Side-chain swaps in a minibinder against Cas5/CasD

The starting design is a 67-residue minibinder that lays two helices across a loop-rich face of the type I-E CRISPR-associated protein Cas5/CasD from Methanomicrobiales. All structures and binding outcomes here are computed, not measured.

Target: MPEYLLFRLFGPMAAWGGMAVGEYRPAESHPSRSAVFGLVAAALGIRREEAALLRRLQEGYRMAVLVNASGNLIRDYHTTQVPSETTKKRAWPFATRREEVSVPRESLNTILSTREYFCDALYTVCLWPADDAPPYPLSALAEALRSPAFVPYLGRKSCPVTIPLQPQVIGGDNLRAAMDAAAFQDQNLLRSISRKGKGMLFWEGEDDMGFEIESRQTVPRRDVSLDRRQWQFTERKEHGALVQVPEGVR

Starting binder: DYFYPFYKQFKILRKLVKQGKATSLSIETFKESFKYYYALYIKRYGKLSKEDKKYVEFIMKHLKELR

A model of the two together, with the target as the first chain:
């Protein structure tokens, strides 16, 4: 019987990175693969320098994400003072001294940037082995998610998780069966935002994972990390469909 | 720094509260999570590092501003 690791992600802010457009940093509506495996690596205590281990981690598992609550999009505006191009040329003669702190205010440029967040979004994540030789058994991933070595975050470091992840390893004939058998103990407020009817499911693989799928989209996503230190990514196929939310993950 | 993510999130939440955009769910889950990870850290390490102490003290000093 196949096994599935299920866990919850929630925070007051989540920032699943899209491609930046100048000073605008958009957010995707659901976690990327690189964000999920970054979170799992942090829970395991794997550092960014351990590139081979990080690759094995990502290659060892398939992923699905159910959007239990879409949250609300907000925009956070920042201003930043940076030296102008003229100031950089003038400041070069001063780089051998501590005059950088004395750069006149008139030689600074103000940059307005916009960061998008989804507030109060709730997701159920599922991981399962890609083959019969994953680098960690699902029970080890679950233990790390219960007691993470580093604080997990939802895309950006400003977005730490704010509920227990409640990891569960569940046997089932397919993803839907495993999700039906789950048992999440959410606060009343959190249960009130979680969808009871249909919700968006995003998954990897070729079949319907046990769901009744009327209309499926399949898109490439550039979110499989090759090297997190250098922000190098490659593509995967992601399926998406509106599904009836299984009772165990409501 | 272990509590730097909480310090950053706290500052954003304060801004959202001032703008009338923060929800009770956001505020309450932040407070619960901060308490949880503080307890976990102390269980593991006994006391705060110098850098984390300043982040935690800043949050605690201003926590009542989240309502």
């Amino acid at each position: 019987m196949p096994e599935y690791l299920l866990f919850r992600l929630f925070g007051p802010m989540a920032a699943w990175g899209g491609m930046a457009v100048g000073e605008y940093r958009p957010a995707e509506s659901h976690p990327s693969r690189s964000a999920v495996f970054g979170l799992v690596a942090a829970a395991l205590g794997i550092r960014r320098e351990e590139a081979a281990l990080l690759r094995r981690l990502q290659e060892g598992y398939r992923m699905a994400v159910l959007v239990n609550a879409s949250g609300n999009l907000i925009r956070d505006y920042h201003t930043t003072q940076v030296p102008s191009e003229t100031t950089k040329k003038r400041a070069w003669p001063f780089a051998t001294r501590r005059e950088e702190v004395s750069v006149p205010r008139e030689s600074l440029n103000t940059i307005l940037s916009t960061r998008e967040y989804f507030c109060d979004a709730l997701y159920t994540v599922c991981l399962w082995p890609a083959d019969d030789a994953p680098p960690y058994p699902l029970s080890a991933l679950a233990e790390a998610l219960r007691s993470p070595a580093f604080v997990p975050y939802l895309g950006r470091k400003s977005c730490p998780v704010t509920i227990p992840l409640q990891p569960q390893v569940i046997g089932g004939d397919n993803l839907r069966a495993a999700m039906d058998a789950a048992a999440f103990q959410d606060q009343n407020l959190l249960r009130s935002i979680s969808r009871k009817g249909k919700g968006m499911l995003f998954w990897e693989g070729e079949d319907d994972m046990g769901f009744e799928i009327e209309s499926r989209q399949t898109v490439p996503r550039r979110d499989v990390s090759l090297d997190r230190r250098q922000w190098q990514f490659t593509e995967r196929k992601e399926h998406g469909a509106l599904v009836q939310v299984p009772e165990g993950v409501r | 720094d272990y509590f730097y993510p909480f310090y950053k999130q706290f500052k954003i939440l304060r801004k959202l509260v001032k703008q009338g955009k923060a929800t009770s769910l956001s505020i309450e889950t932040f407070k619960e999570s901060f308490k949880y990870y503080y307890a976990l850290y102390i269980k593991r390490y006994g006391k705060l590092s110098k850098e984390d102490k300043k982040y935690v003290e800043f949050i605690m000093k201003h926590l009542k501003e989240l309502r």

Helix 1 runs past target P160, M13 and D76, and helix 2 past target D120, T162 and P148. Each variant is built on the reference, the best design so far. Swapped residues are always the binder's.

The first variant combines P5->I, L16->I and L25->I. P5 touches target P160, L16 meets target I74, and L25 nestles among target F10, D120, L189, L190 and I193. Owing to these swaps, the modelled complex weakens. I5 and I16 add contacts, but I25 keeps only target F10 and L189, suggesting that isoleucine fits this patch poorly.

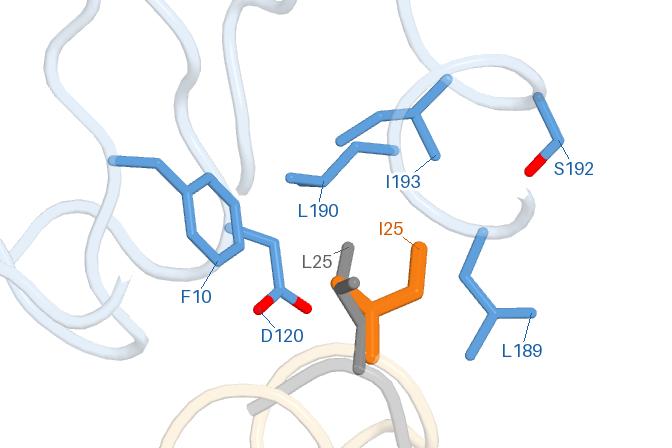
L25->I near target F10, D120, L189, L190 and I193, with the old side chain gray, the new one orange and target residues blue. Each close-up shows one of several predicted models, with close polar atoms joined by dashes; only those that persist from model to model count as bonds in the text.

P5->D and K8->G replace residues resting on target P160 and S158. Grafting them onto the reference greatly loosens its predicted grip. No reliable pose emerges; glycine may destabilize helix 1.

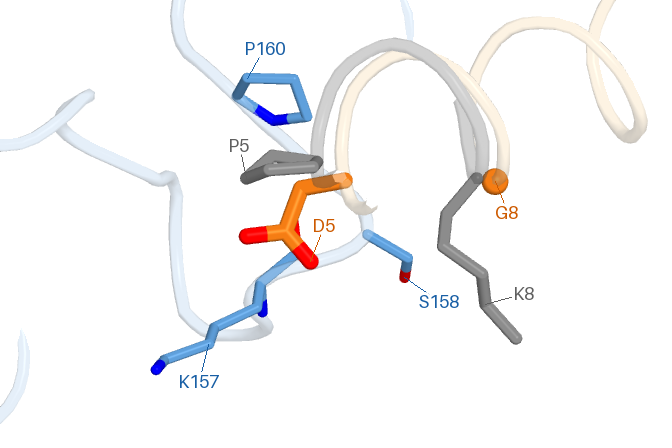
P5->D and K8->G beside target K157, S158 and P160.

Y2->F and L25->P alter a contact with target V151 and the leucine in the target's F10 patch. The computed call: worse. F2 still touches target V151, while P25 keeps only target D120, so lost hydrophobic packing is the likelier cause.

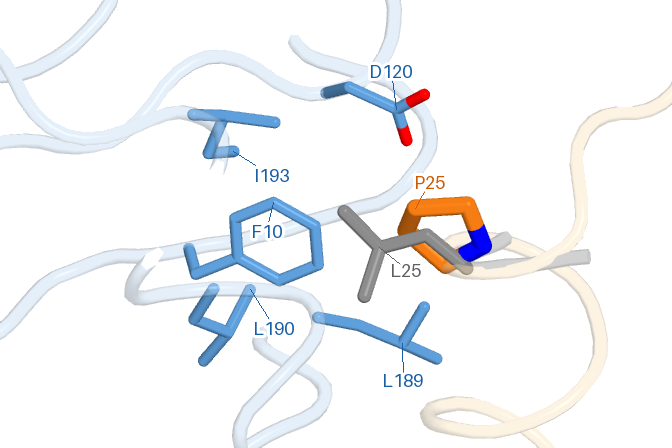
L25->P with target F10, D120, L189, L190 and I193.

L13->F changes a neighbor of target M13, and S26->Y a serine that touches target P12 and hydrogen-bonds to target D120. Were the binder to take on both, the expected result would be weaker binding. F13 adds target P12, while Y26 lies against target C119 and D120 without the hydrogen bond. Tyrosine may be too bulky here.

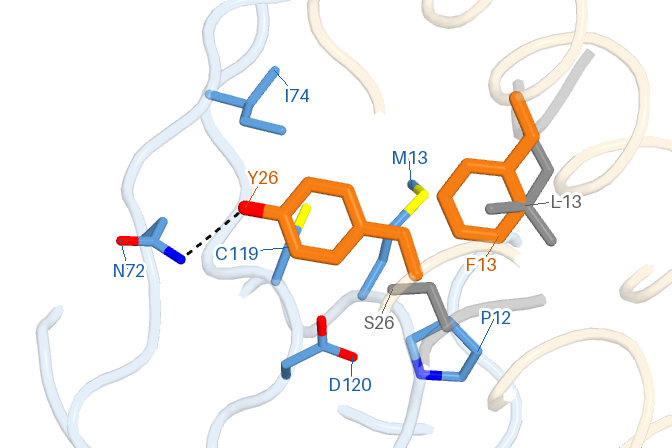
S26->Y and L13->F near target P12, M13, C119 and D120.

F6->Q removes a ring lying on target V151 and P160, and S26->P removes the hydroxyl bonded to target D120. Predicted affinity goes down. Both new residues merely graze the target, and binder T23 also loses its bond to target D120. Either swap could be responsible.

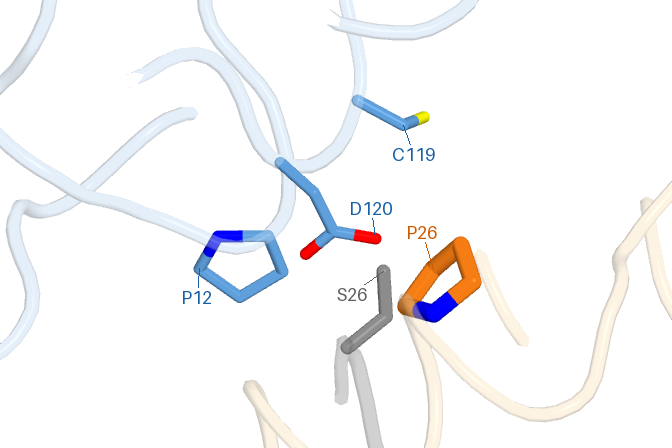
S26->P beside target P12, C119 and D120.

L16->V shortens a side chain touching target I74, while F30->H replaces one that just brushes target T162. If both are made, the binder is predicted to bind far worse. The variant cannot be placed with confidence, so contacts offer no explanation.

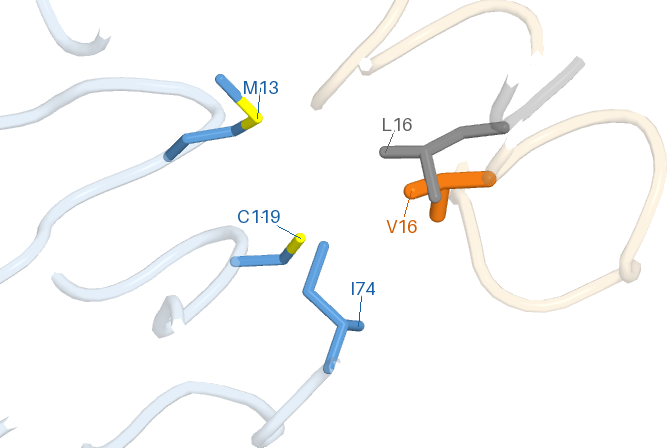
L16->V near target M13, I74 and C119.

L25->R and Y36->D put charges in place of the leucine at target F10 and a tyrosine bonded to the target's R146 backbone. Owing to the pair, the computed complex weakens. The pose shifts, R25 makes a salt bridge with target D120 and a hydrogen bond to target S192, and D36 finds no lasting partner. The new polar links apparently fail to repay the lost contacts.

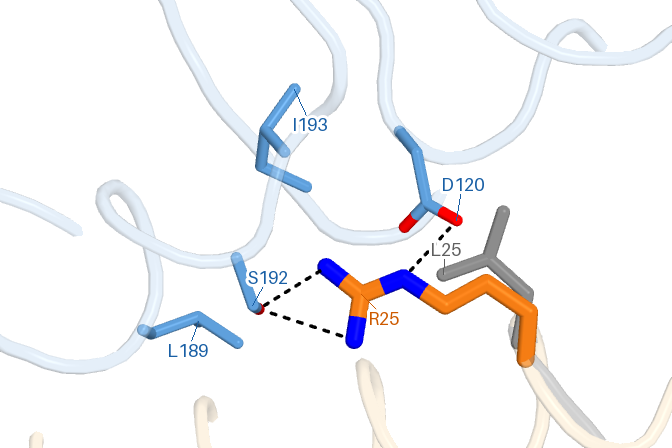
L25->R near target D120, L189, S192 and I193, with the old binder laid onto the new pose.

L13->E, K15->Y and R44->W come together. L13 touches target M13, K15 forms a salt bridge with target D76, and R44 hydrogen-bonds to target S147 and P148. Adding them to the reference sharply loosens its modelled grip. There is no trustworthy pose, but burying a charge while removing two polar anchors is plausibly costly.

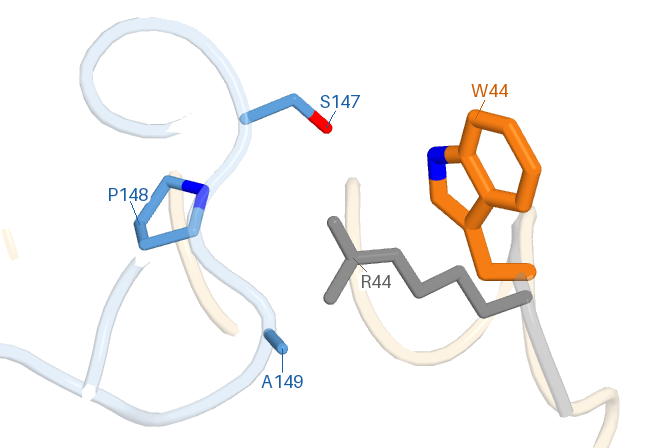
R44->W near target S147, P148 and A149, with the variant laid onto the earlier design's pose.

S26->T and F30->L change the serine bonded to target D120 and the ring skimming target T162. The predicted call: about the same. T26 still bonds to target D120, now through its backbone too, and L30 reaches target P12. Keeping a small hydroxyl side chain probably explains the tolerance. The starting design remains the reference.

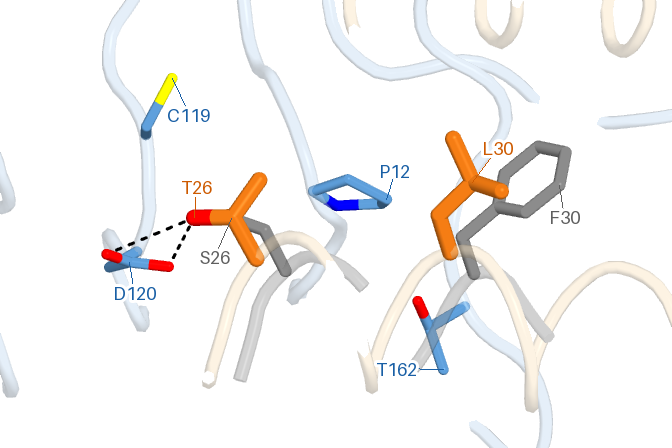
S26->T and F30->L with target P12, C119, D120 and T162.

K15->R and Y36->W replace the partner of target D76 and the tyrosine bonded to the target's R146 backbone. Were the binder to adopt them, predicted binding would improve. R15 keeps the salt bridge but drops a bond to the target's Y77 backbone, while W36 settles on target I163 and P164. The larger ring may bury more nonpolar surface, though neither swap is tested alone. Both enter the reference.

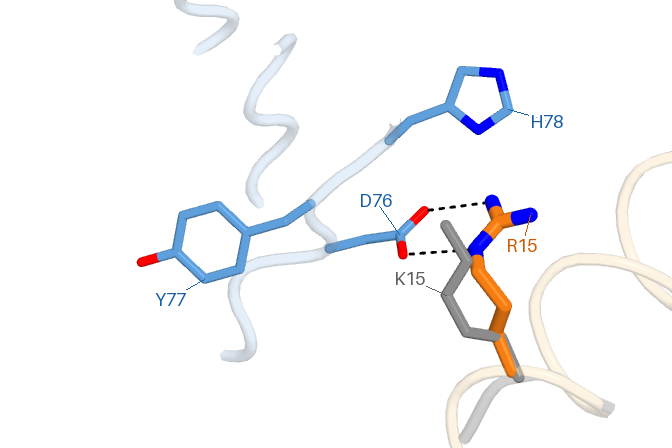
K15->R beside target D76, Y77 and H78.

Q9->F changes a residue lying on target P12, M13 and P160, and S26->A deletes the hydroxyl facing target D120. Predicted affinity drops steeply. F9 keeps the same neighbors, whereas A26 retains only target P12. The missing hydrogen bond is a likely cause, although the ring could also crowd its site.

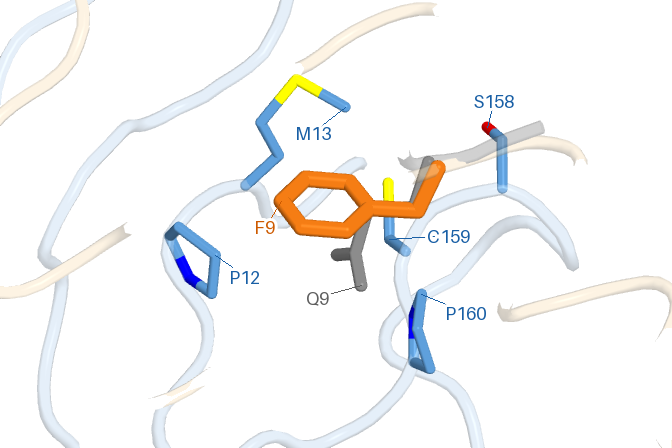
Q9->F among target P12, M13 and P160.

Y2->F, L40->K and R44->A alter the contact with target V151 and two residues holding target S147 and P148. If all three are made, the binder is expected to bind much worse. F2 stays on target V151, but K40 hardly reaches the target and A44 has no stable contact. Releasing the target's S147 loop seems the main cost.

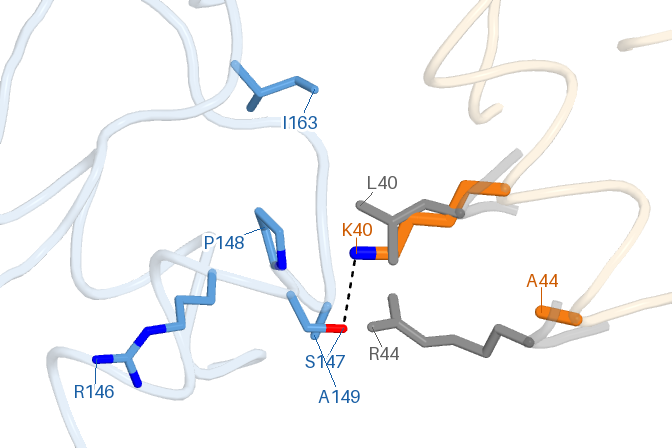
L40->K and R44->A near target R146, S147 and P148.

Q9->L replaces the glutamine on target P12, M13 and P160, and Q19->R one with no consistent partner. Owing to these swaps, the modelled complex strengthens. L9 keeps those neighbors, and R19 hydrogen-bonds to the target's R75 backbone. A better nonpolar match, the added bond or both could account for it. Both swaps carry forward.

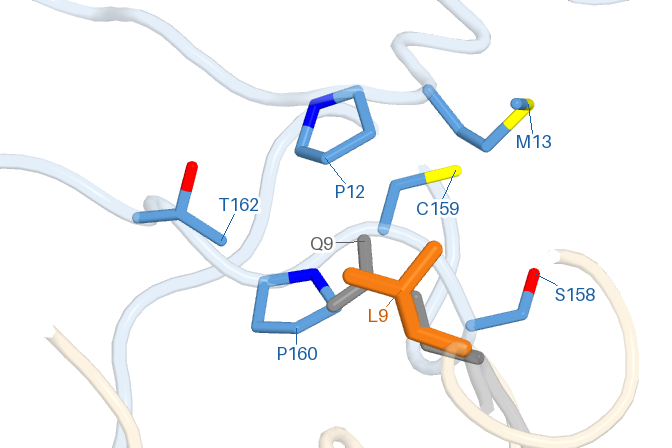
Q9->L among target P12, M13, P160 and T162.

L9->M and L25->W replace the leucines at target M13 and F10, respectively. Grafting them onto the reference loosens its predicted grip severely. M9 adds target C159 and T162, but W25 misses target I193, and binder T23 and T29 lose their hydrogen bonds. Tryptophan may wedge this end of helix 2 away.

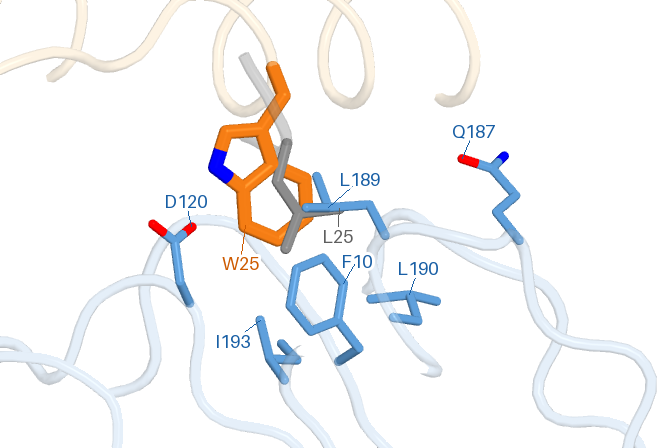
L25->W with target F10, D120, L189, L190 and I193.

S33->G, Y37->Q and A39->D all lie in helix 2. S33 touches target T162, Y37 covers target P148, V151 and P152, and A39 has no regular contact. The computed call: better. G33 forms a backbone-to-backbone hydrogen bond with target T162, Q37 makes only glancing contact, and D39 stays unengaged. Binder E32 gains a bond to target Q187, and binder W36 reaches target V161. Smaller side chains may let the helix sit closer. All three swaps are kept.

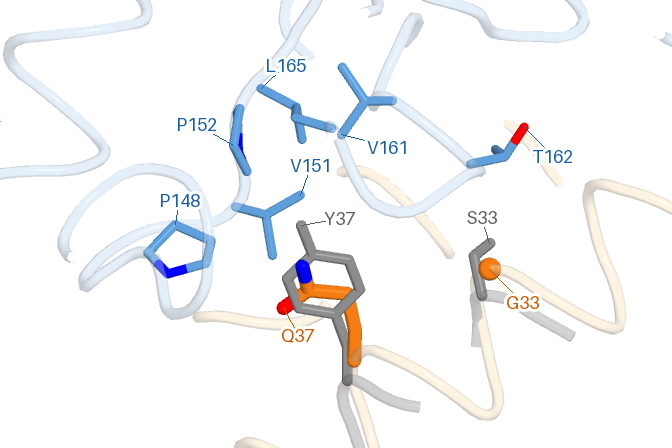
Y37->Q and S33->G near target P148, V151, P152 and T162.

The best design overall carries Q9->L, K15->R, Q19->R, S33->G, Y36->W, Y37->Q and A39->D. It is predicted to bind far better than the start, with a confidently modelled interface.

Final binder: DYFYPFYKLFKILRRLVKRGKATSLSIETFKEGFKWQYDLYIKRYGKLSKEDKKYVEFIMKHLKELR

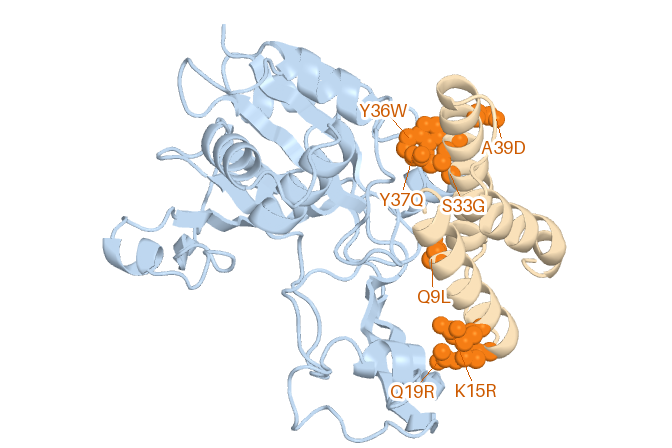
The final complex, with the target pale blue, the binder pale orange and side chains that differ from the start as orange spheres.

Because the swaps come in groups, preferences at single positions are inferences. For packing, the predictions favor leucine at binder position 25 against target F10, L189, L190 and I193, and leucine at 9 against target P12, M13 and P160. They also favor keeping binder F6 and L16, with tryptophan at 36 near target P164 and glycine at 33 beside target T162.

For polar contacts, they favor serine or threonine at binder position 26 for target D120, a positive charge at 15 for target D76, and arginines at 19 and 44 for the target's backbone at R75 and around S147. They disfavor variants that reshape or charge binder L25, remove the small hydroxyl side chain at 26, or give up binder R44.